A single phenylalanine is the only aromatic residue in the site we are looking at, and it shares that surface with serines, prolines, aliphatic side chains and plenty of acids. The site belongs to a Stage 0 sporulation protein A homolog from a Lachnospiraceae bacterium.

Here is the target, which may be one domain of that protein: MKRILIIDDSPFIYKEVAATLEGLDYEVIGHAKSGEEGIAMVQELQPDIITLDIVMPGIDGIETAQKLIEIAPNTKIVMLSSLCDHDTVSEVESLGLKYLVSKPIEKEVLIETLEKVCKE

And here is our starting minibinder, 84 residues long: GKGEIREFIRQLEELGKRYTRPPDKRIFKEIIQLHRMLIATDSPVYIQGYREDILRQIGHHKDLFSKDPDVIRVLDELRAVMLQ

Structure prediction before any mutation:
């Protein structure tokens, strides 16, 4: 059972992710609504995987990811964003991150991505 | 309807050209993409979710553009439409 923290200010995306994972070997252990809250919850809960939105109030998902790579290098990060344009993809890749899932979520794509992340 | 949403996309694209910093540009890109997702779906659940997400993005970010009355006006009009 892999423990997932969702970092996204949208309650809609939380419901969509939780519904996609229902009955699978993943447990959503929390939902942070900002990058700052997400960083604190990673330290407290020590999730296996984070799904991370880019556009959030306060620090954005790029800055959040930079911090999480430093403080929680064993936690896997999956970017989950409506922004999949070339500049955004390049910026995510420049952090050394491999996984970006576009919104709207396609259930099979999210599940396949999580399986890949778990095999690293 | 969808014509009105496409008009907001055009206005936001034009206004976004005023901004060159990546964090500012990402806010415009996000709101525009949410509108594109809104017009691309017939699902009532997704329609409601995208409207709520647009409203939340306006509420979170509008004050960052307080010195640009054109942006503020468009975001206020957009908010009014999404609340209908």
């Amino acid at each position: 059972m892999k423990r997932i923290l969702i970092i996204d200010d949208s309650p809609f995306i939380y419901k969509e992710v939780a519904a996609t994972l229902e009955g699978l070997d993943y447990e959503v252990i929390g939902h942070a609504k900002s990058g700052e809250e997400g960083i604190a919850m990673v330290q407290e809960l020590q999730p296996d995987i984070i799904t991370l939105d880019i556009v959030m109030p306060g620090i954005d998902g790029i800055e959040t990811a930079q911090k999480l790579i430093e403080i929680a290098p064993n936690t896997k990060i999956v970017m989950l964003s409506s922004l999949c344009d070339h500049d955004t993809v390049s910026e995510v890749e420049s952090l050394g991150l491999k996984y970006l899932v576009s919104k709207p979520i396609e259930k099979e794509v999210l599940i396949e991505t999580l399986e890949k992340v778990c095999k690293e | 309807g969808k014509g009105e949403i496409r008009e907001f996309i055009r206005q936001l694209e034009e206004l976004g050209k005023r901004y060159t910093r990546p964090p500012d540009k990402r806010i415009f890109k996000e709101i525009i993409q949410l509108h594109r997702m809104l017009i691309a779906t017939d699902s009532p659940v997704y329609i409601q979710g995208y409207r709520e997400d647009i409203l939340r993005q306006i509420g979170h970010h509008k004050d960052l553009f307080s010195k640009d009355p054109d942006v503020i006006r468009v975001l206020d009009e957009l908010r009014a439409v999404m609340l209908q």

Every structure and outcome here is a computed prediction, untested at the bench. Each mutant is made from the best binder so far, which I call the working design, and is compared with it. Mutations are always in the binder.

We begin with p.Lys29Trp in helix 2 and p.Arg56Tyr in helix 3, which together are predicted to impair binding. Lys29 and Arg56 form salt bridges with target Asp85 and Asp9, respectively. The tryptophan instead lies against target Ser82 and Leu83, hydrogen bonding to the serine's backbone, while the tyrosine rests on Asp9 and Pro11. The lost charge pairs may be the cost, but the binder also shifts, and we cannot separate the mutations.

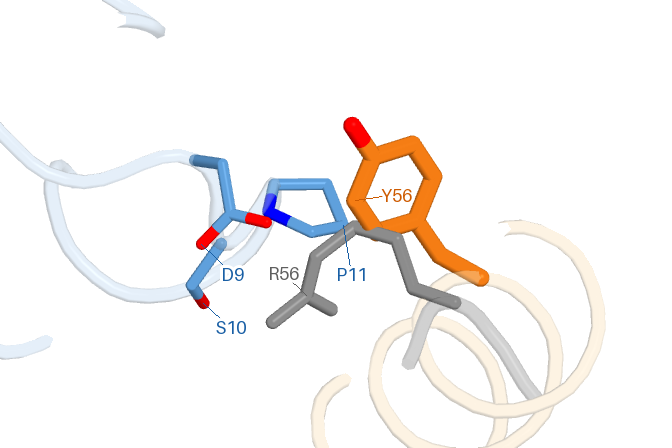
The p.Arg56Tyr mutation, with the old side chain in gray, the new one in orange, and target Asp9, Ser10 and Pro11 in blue. These views use one predicted model apiece and draw its polar contacts as dashes; the description keeps to bonds found in a majority of the models.

With p.Tyr50Leu, in helix 3, predicted affinity decreases. The tyrosine sits against that phenylalanine, target Phe12, whereas leucine finds no lasting partner. Binder Tyr46 also loses its hydrogen bond to target Glu16. Leucine is hydrophobic, but it may lack the reach of the ring.

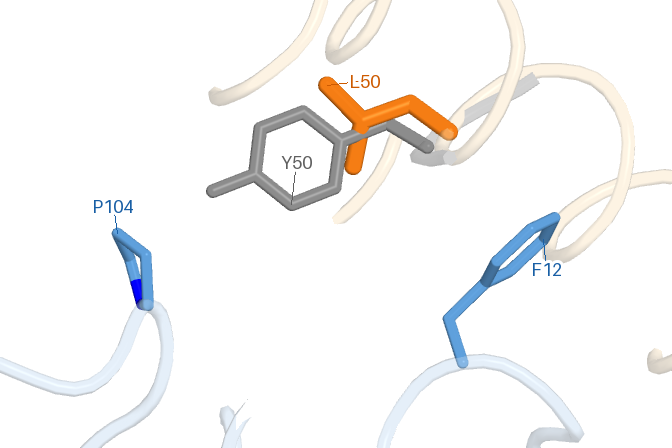
Here is p.Tyr50Leu, with target Phe12 and Pro104.

One turn away, p.Tyr46Lys scores about level with the working design. Lysine still leans on target Phe12, presumably through its hydrocarbon stem, but gives up the packing and hydrogen bond with Glu16. Those contacts seem dispensable here. With nothing gained, the tyrosine stays.

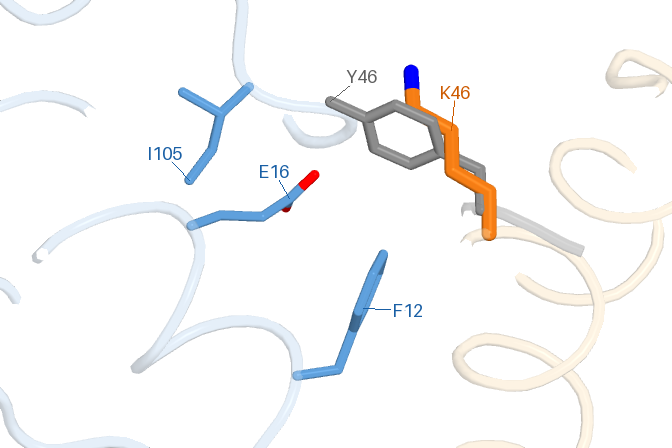
A view of p.Tyr46Lys with target Phe12, Glu16 and Ile105.

In helix 2, the p.Glu30Val mutant is predicted to bind worse. You might expect relief, since the binder's glutamate lies near another negative charge, target Asp53. Valine keeps the packing on target Val55 and adds Leu83, but it cannot make the hydrogen bond to Ser82. That polar contact may be worth more than the repulsion costs.

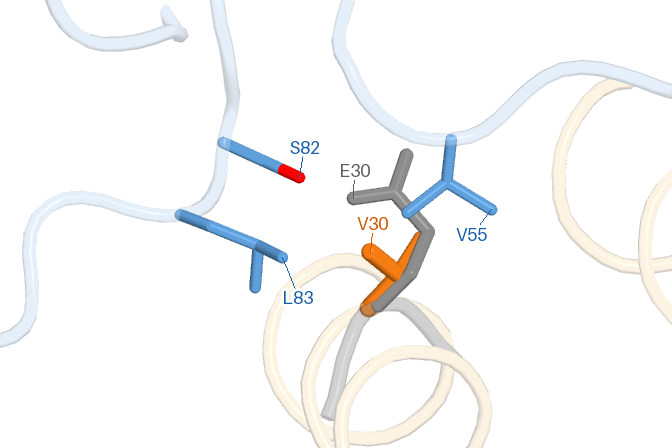
Target Val55, Ser82 and Leu83 around p.Glu30Val.

Next door, p.Lys29Arg scores below the working design. Both side chains are positive, and both form a salt bridge with target Asp85, so the contacts do not explain the difference.

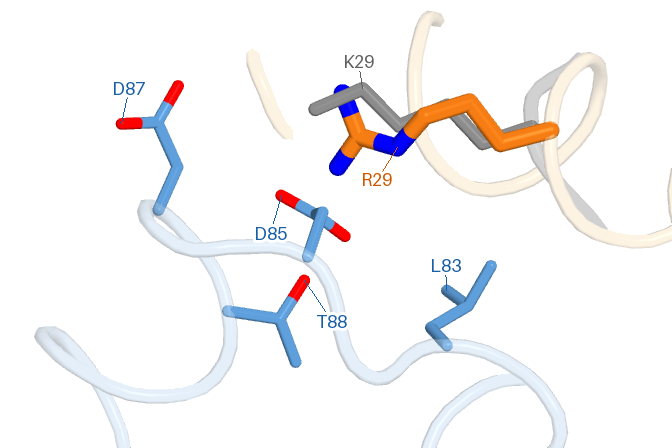
The p.Lys29Arg mutation with target Leu83, Asp85, Asp87 and Thr88.

Farther along helix 2, p.Met37Asp is predicted to impair binding severely. Methionine lies across target Lys103 and Pro104; with aspartate, the binder cannot be placed reliably. An acid near a lysine sounds attractive, but the surface on offer is probably the lysine's stem and the proline ring, a poor setting for a short, charged group.

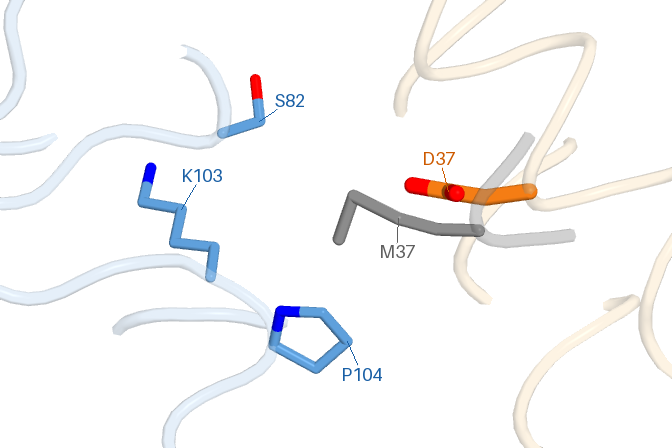
A close-up of p.Met37Asp with target Ser82, Lys103 and Pro104.

With p.Asp53Leu, in helix 3, predicted affinity decreases sharply. The binder's own Asp53 hydrogen bonds to target Ser10, which a leucine side chain cannot do. The mutant has no trustworthy binding arrangement, suggesting that this polar contact helps position the helix.

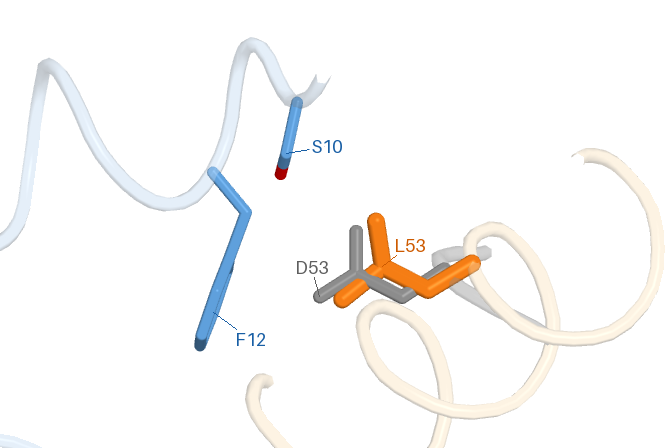
The binder's p.Asp53Leu beside target Ser10 and Phe12.

Now take p.Glu7Arg in helix 1 with p.Val45Tyr in helix 3, a pair that is predicted to improve binding. Position 7 has no persistent target contact before or after. Val45 only grazes target Phe12, whereas tyrosine packs against Phe12 and Glu16 and hydrogen bonds to the glutamate. Binder Arg56 also picks up target Pro11. A ring tipped with a hydroxyl suits an aromatic beside an acid, while the charge reversal could suit an acidic target from a distance. Neither is tested alone, and both enter the working design.

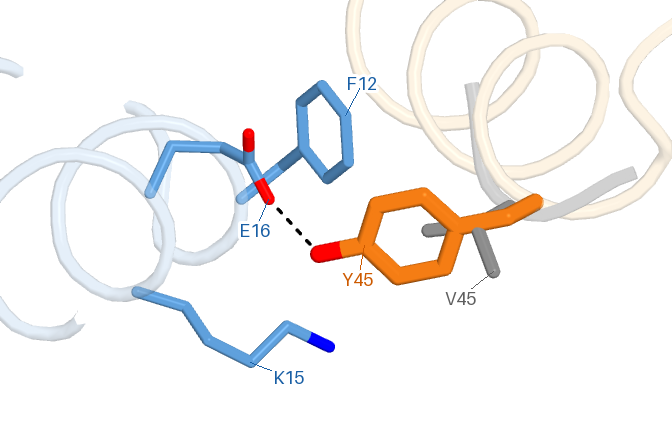
Here is p.Val45Tyr, with target Phe12, Lys15 and Glu16.

Back in helix 2, p.Met37Glu scores far below this new working design. Methionine's packing on target Lys103 and Pro104 again gives way to an uncertain complex. Glutamate is closer to methionine in length than aspartate is, so charge looks like the shared problem.

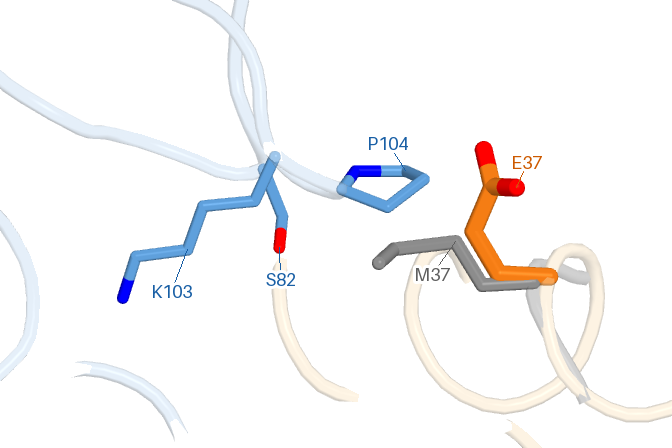
Target Ser82, Lys103 and Pro104 around p.Met37Glu.

The p.Arg56Gln mutant, in helix 3, is predicted to bind worse. Arginine runs along target Asp9, Ser10 and Pro11 and hydrogen bonds to the Asp9 backbone; glutamine keeps only Pro11. Binder Asp53 and Gln57 gain contacts nearby, but binder Tyr45 and Tyr46 lose their hydrogen bonds to target Glu16, as does binder His60 to target Asp9. The arginine seems to help seat the whole helix.

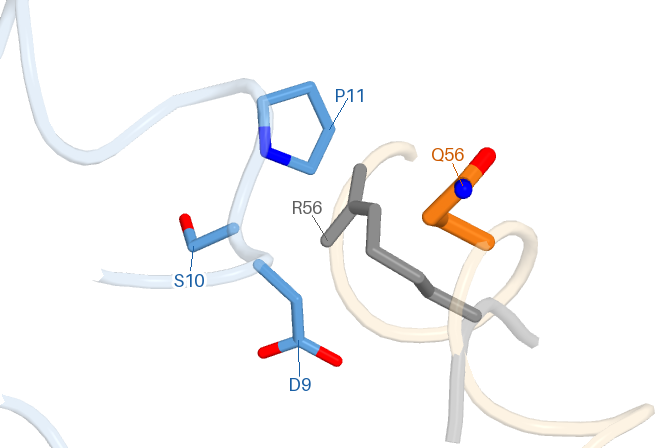
A view of p.Arg56Gln with target Asp9, Ser10 and Pro11.

With p.Arg56Glu, predicted affinity also decreases. Again the side chain retains only target Pro11, binder Asp53 gains contacts with target Ser10 and Phe12, and the tyrosines' hydrogen bonds to target Glu16 disappear. Since neutral and negative replacements both fall short, I suspect the absence of a long, positive side chain matters more than any new repulsion.

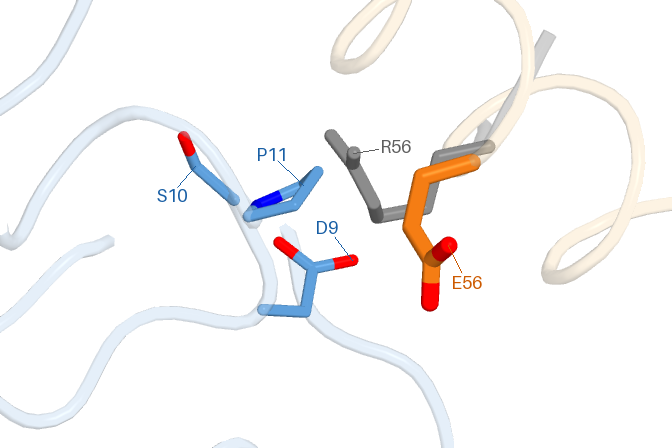
The p.Arg56Glu mutation with target Asp9, Ser10 and Pro11.

In the same helix, p.Tyr50His is predicted to bind far worse. Tyrosine's contact with target Phe12 is replaced by a complex too uncertain to interpret. Histidine is aromatic, but smaller and more polar. Taken with leucine, it suggests that this position needs a large, mostly nonpolar ring.

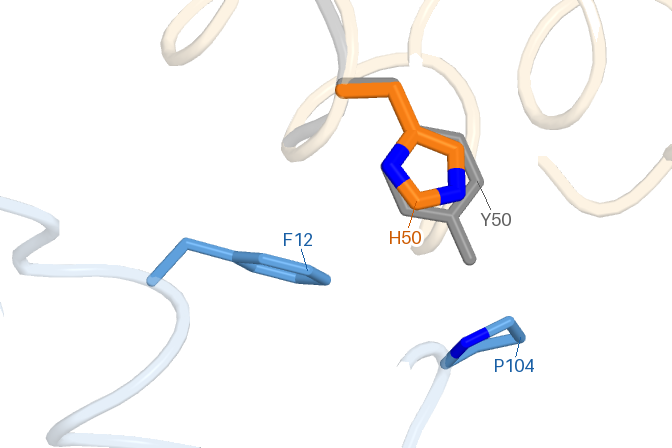
A close-up of p.Tyr50His with target Phe12 and Pro104.

Over in helix 2, p.Gln33Tyr is predicted to impair binding greatly. Glutamine rests against target Ser82, and tyrosine extends that contact to Lys103 and Pro104. Salt bridges even appear from binder Lys25 to target Asp87 and from binder Glu30 to target Lys103. However, binder Met37 loses target Lys103, binder Arg26 loses target Leu83, and binder Tyr45 loses its hydrogen bond to target Glu16. The ring may win its contacts by crowding out better ones.

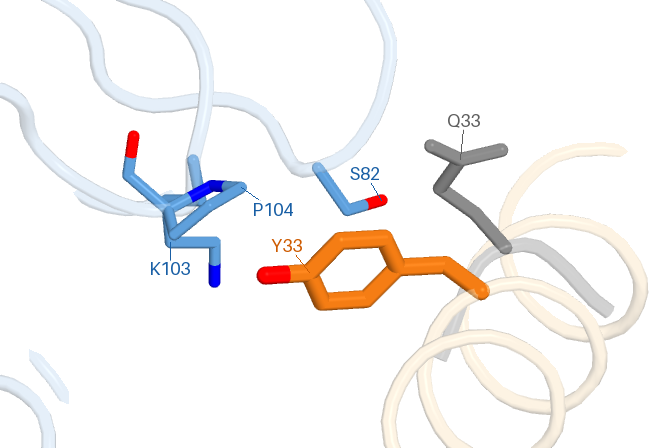
Here is p.Gln33Tyr, with target Ser82, Lys103 and Pro104.

Combining p.Glu30Tyr and p.Met37Leu, both in helix 2, gives a mutant that scores far below the working design. Tyrosine covers target Val55, Ser82 and Leu83 without glutamate's hydrogen bond, and leucine reaches Pro104 but misses Lys103. Other contacts rearrange, with binder Lys29 gaining target Asp87 and binder Tyr50 leaving target Phe12. Either mutation, or both, could be responsible.

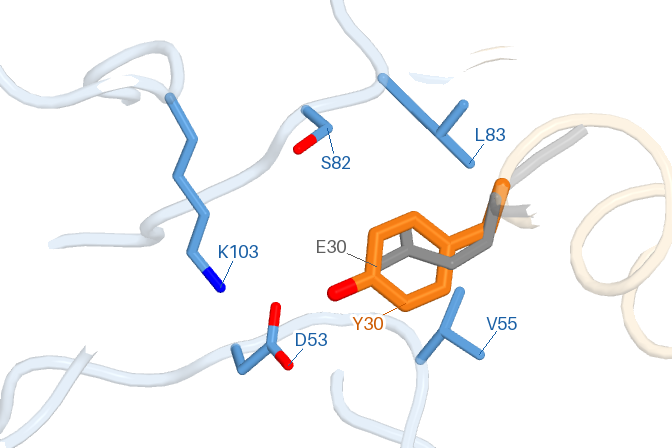
Target Asp53, Val55, Ser82, Leu83 and Lys103 around p.Glu30Tyr.

With p.His60Asn, in helix 3, predicted affinity increases. Asparagine preserves histidine's hydrogen bond to target Asp9 and its contact with Pro57, but no longer packs against Asp9. Perhaps the compact amide makes the same bond with less crowding. Asn60 joins the working design.

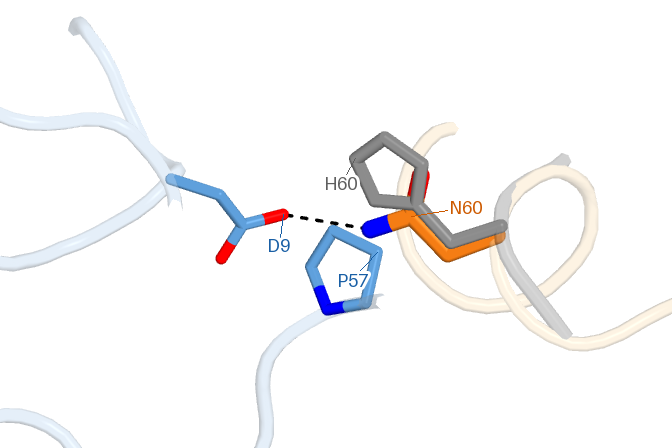
A view of p.His60Asn with target Asp9 and Pro57.

Earlier in that helix, p.Tyr46Pro is predicted to impair binding badly. Proline only brushes target Phe12 and offers no hydrogen bond to Glu16. Remember that lysine is tolerated here in the starting design, also without that bond. The likelier causes are therefore the lost packing and proline's tendency to disturb a helical backbone.

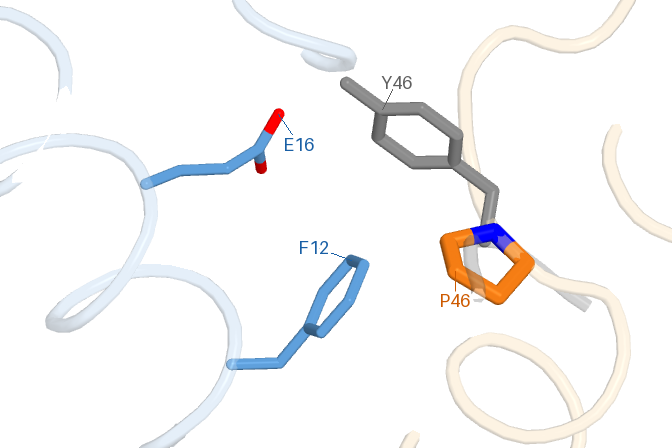
The p.Tyr46Pro mutation beside target Phe12 and Glu16.

The p.Asn60Gln mutant scores far below the working design. Glutamine, like asparagine, hydrogen bonds to target Asp9 and touches Pro57, although binder Arg56 comes away from target Pro11. The contacts hardly explain so large a drop; the extra methylene may simply fit poorly.

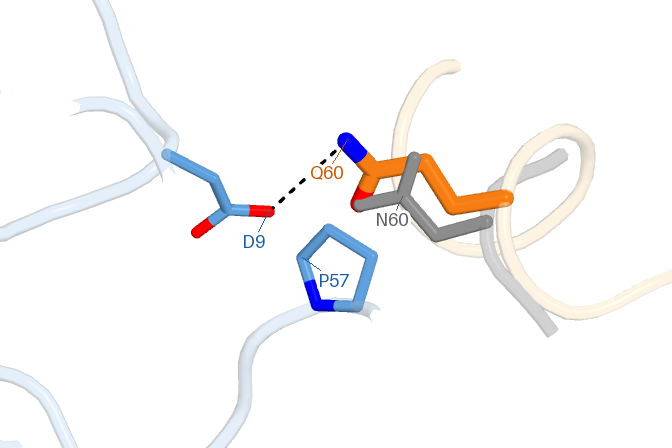
A close-up of p.Asn60Gln with target Asp9 and Pro57.

With p.Glu30Arg, in helix 2, predicted affinity decreases steeply. Glutamate packs against target Val55 and hydrogen bonds to Ser82, close to the target's Asp53. A positive charge might seem a natural partner for that acid, yet the mutant cannot be positioned on the target with any certainty. Arginine may be too bulky for the space, and may forfeit the serine hydrogen bond as valine and tyrosine do.

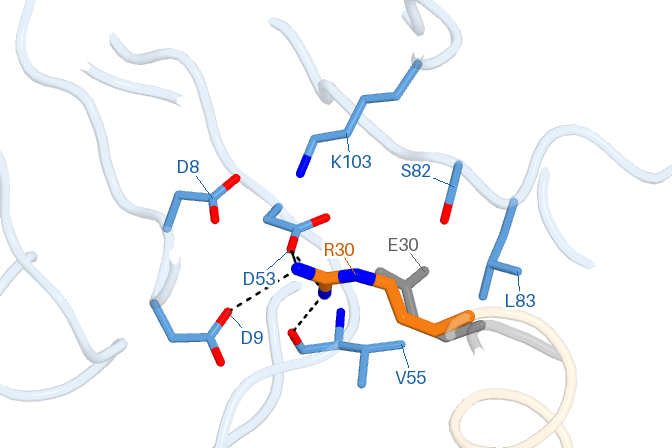
Here is p.Glu30Arg, with target Asp9, Asp53, Val55, Ser82 and Lys103 among its neighbors.

Early in helix 2, p.Pro23Lys is predicted to improve binding. Proline makes only glancing contact with target Asp60. Lysine reaches out to hydrogen bond with the backbone of target Gly58 and form a salt bridge with Glu63, a plausible match for this acidic patch. Binder Arg56 loses target Pro11 here too, so that contact appears expendable. Lys23 is kept.

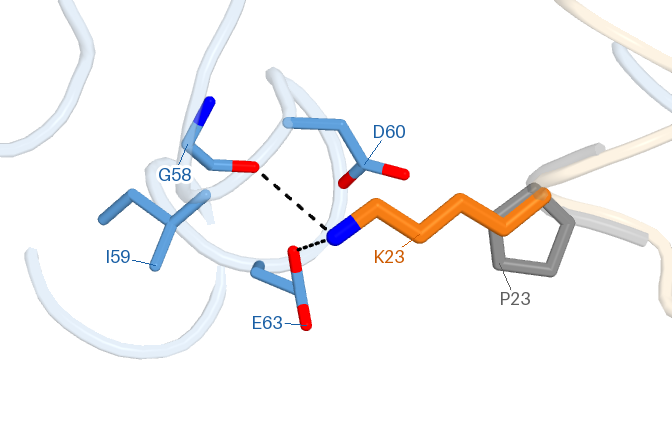
Target Gly58, Ile59, Asp60 and Glu63 around p.Pro23Lys.

That brings us to the best design overall, which carries p.Glu7Arg, p.Pro23Lys, p.Val45Tyr and p.His60Asn. It is predicted to bind far better than the starting minibinder, and its interface is modelled with confidence.

Here is its sequence: GKGEIRRFIRQLEELGKRYTRPKDKRIFKEIIQLHRMLIATDSPYYIQGYREDILRQIGNHKDLFSKDPDVIRVLDELRAVMLQ

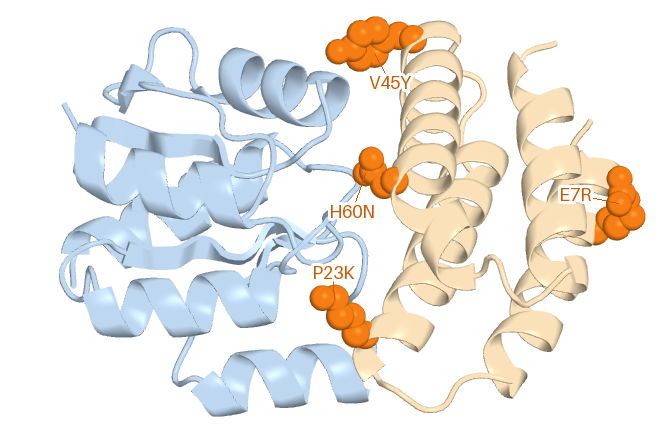
The whole final complex, with the target in pale blue, the binder in pale orange, and the side chains that differ from the start as orange spheres.

So what does this target want from a binder? Along helix 2, the predictions favor positive side chains facing its acids: binder Lys23 at target Glu63, binder Arg26 at target Asp60 and Glu91, and binder Lys29, in preference to arginine, at target Asp85. Arg26 is never mutated, so its case rests on contacts alone. They also favor glutamate at position 30 to hydrogen bond with target Ser82, a slender glutamine at 33, and a flexible, nonpolar methionine at 37 across target Lys103 and Pro104.

Along helix 3, they favor tyrosines at 45, 46 and 50 around target Phe12. The large ring appears especially important at 50, whereas lysine can stand in at 46. The target's loop at Asp9 and Ser10 is best served by polar partners: aspartate at binder position 53, arginine at 56 and a compact asparagine at 60.

The predictions argue against acids at 37, proline at 46, extra bulk at 30, 33 or 60, and giving up the polar contacts at 53 and 56. They also give us reason to be wary of fixing an apparent charge clash, or adding contacts, before asking what the existing side chain already does.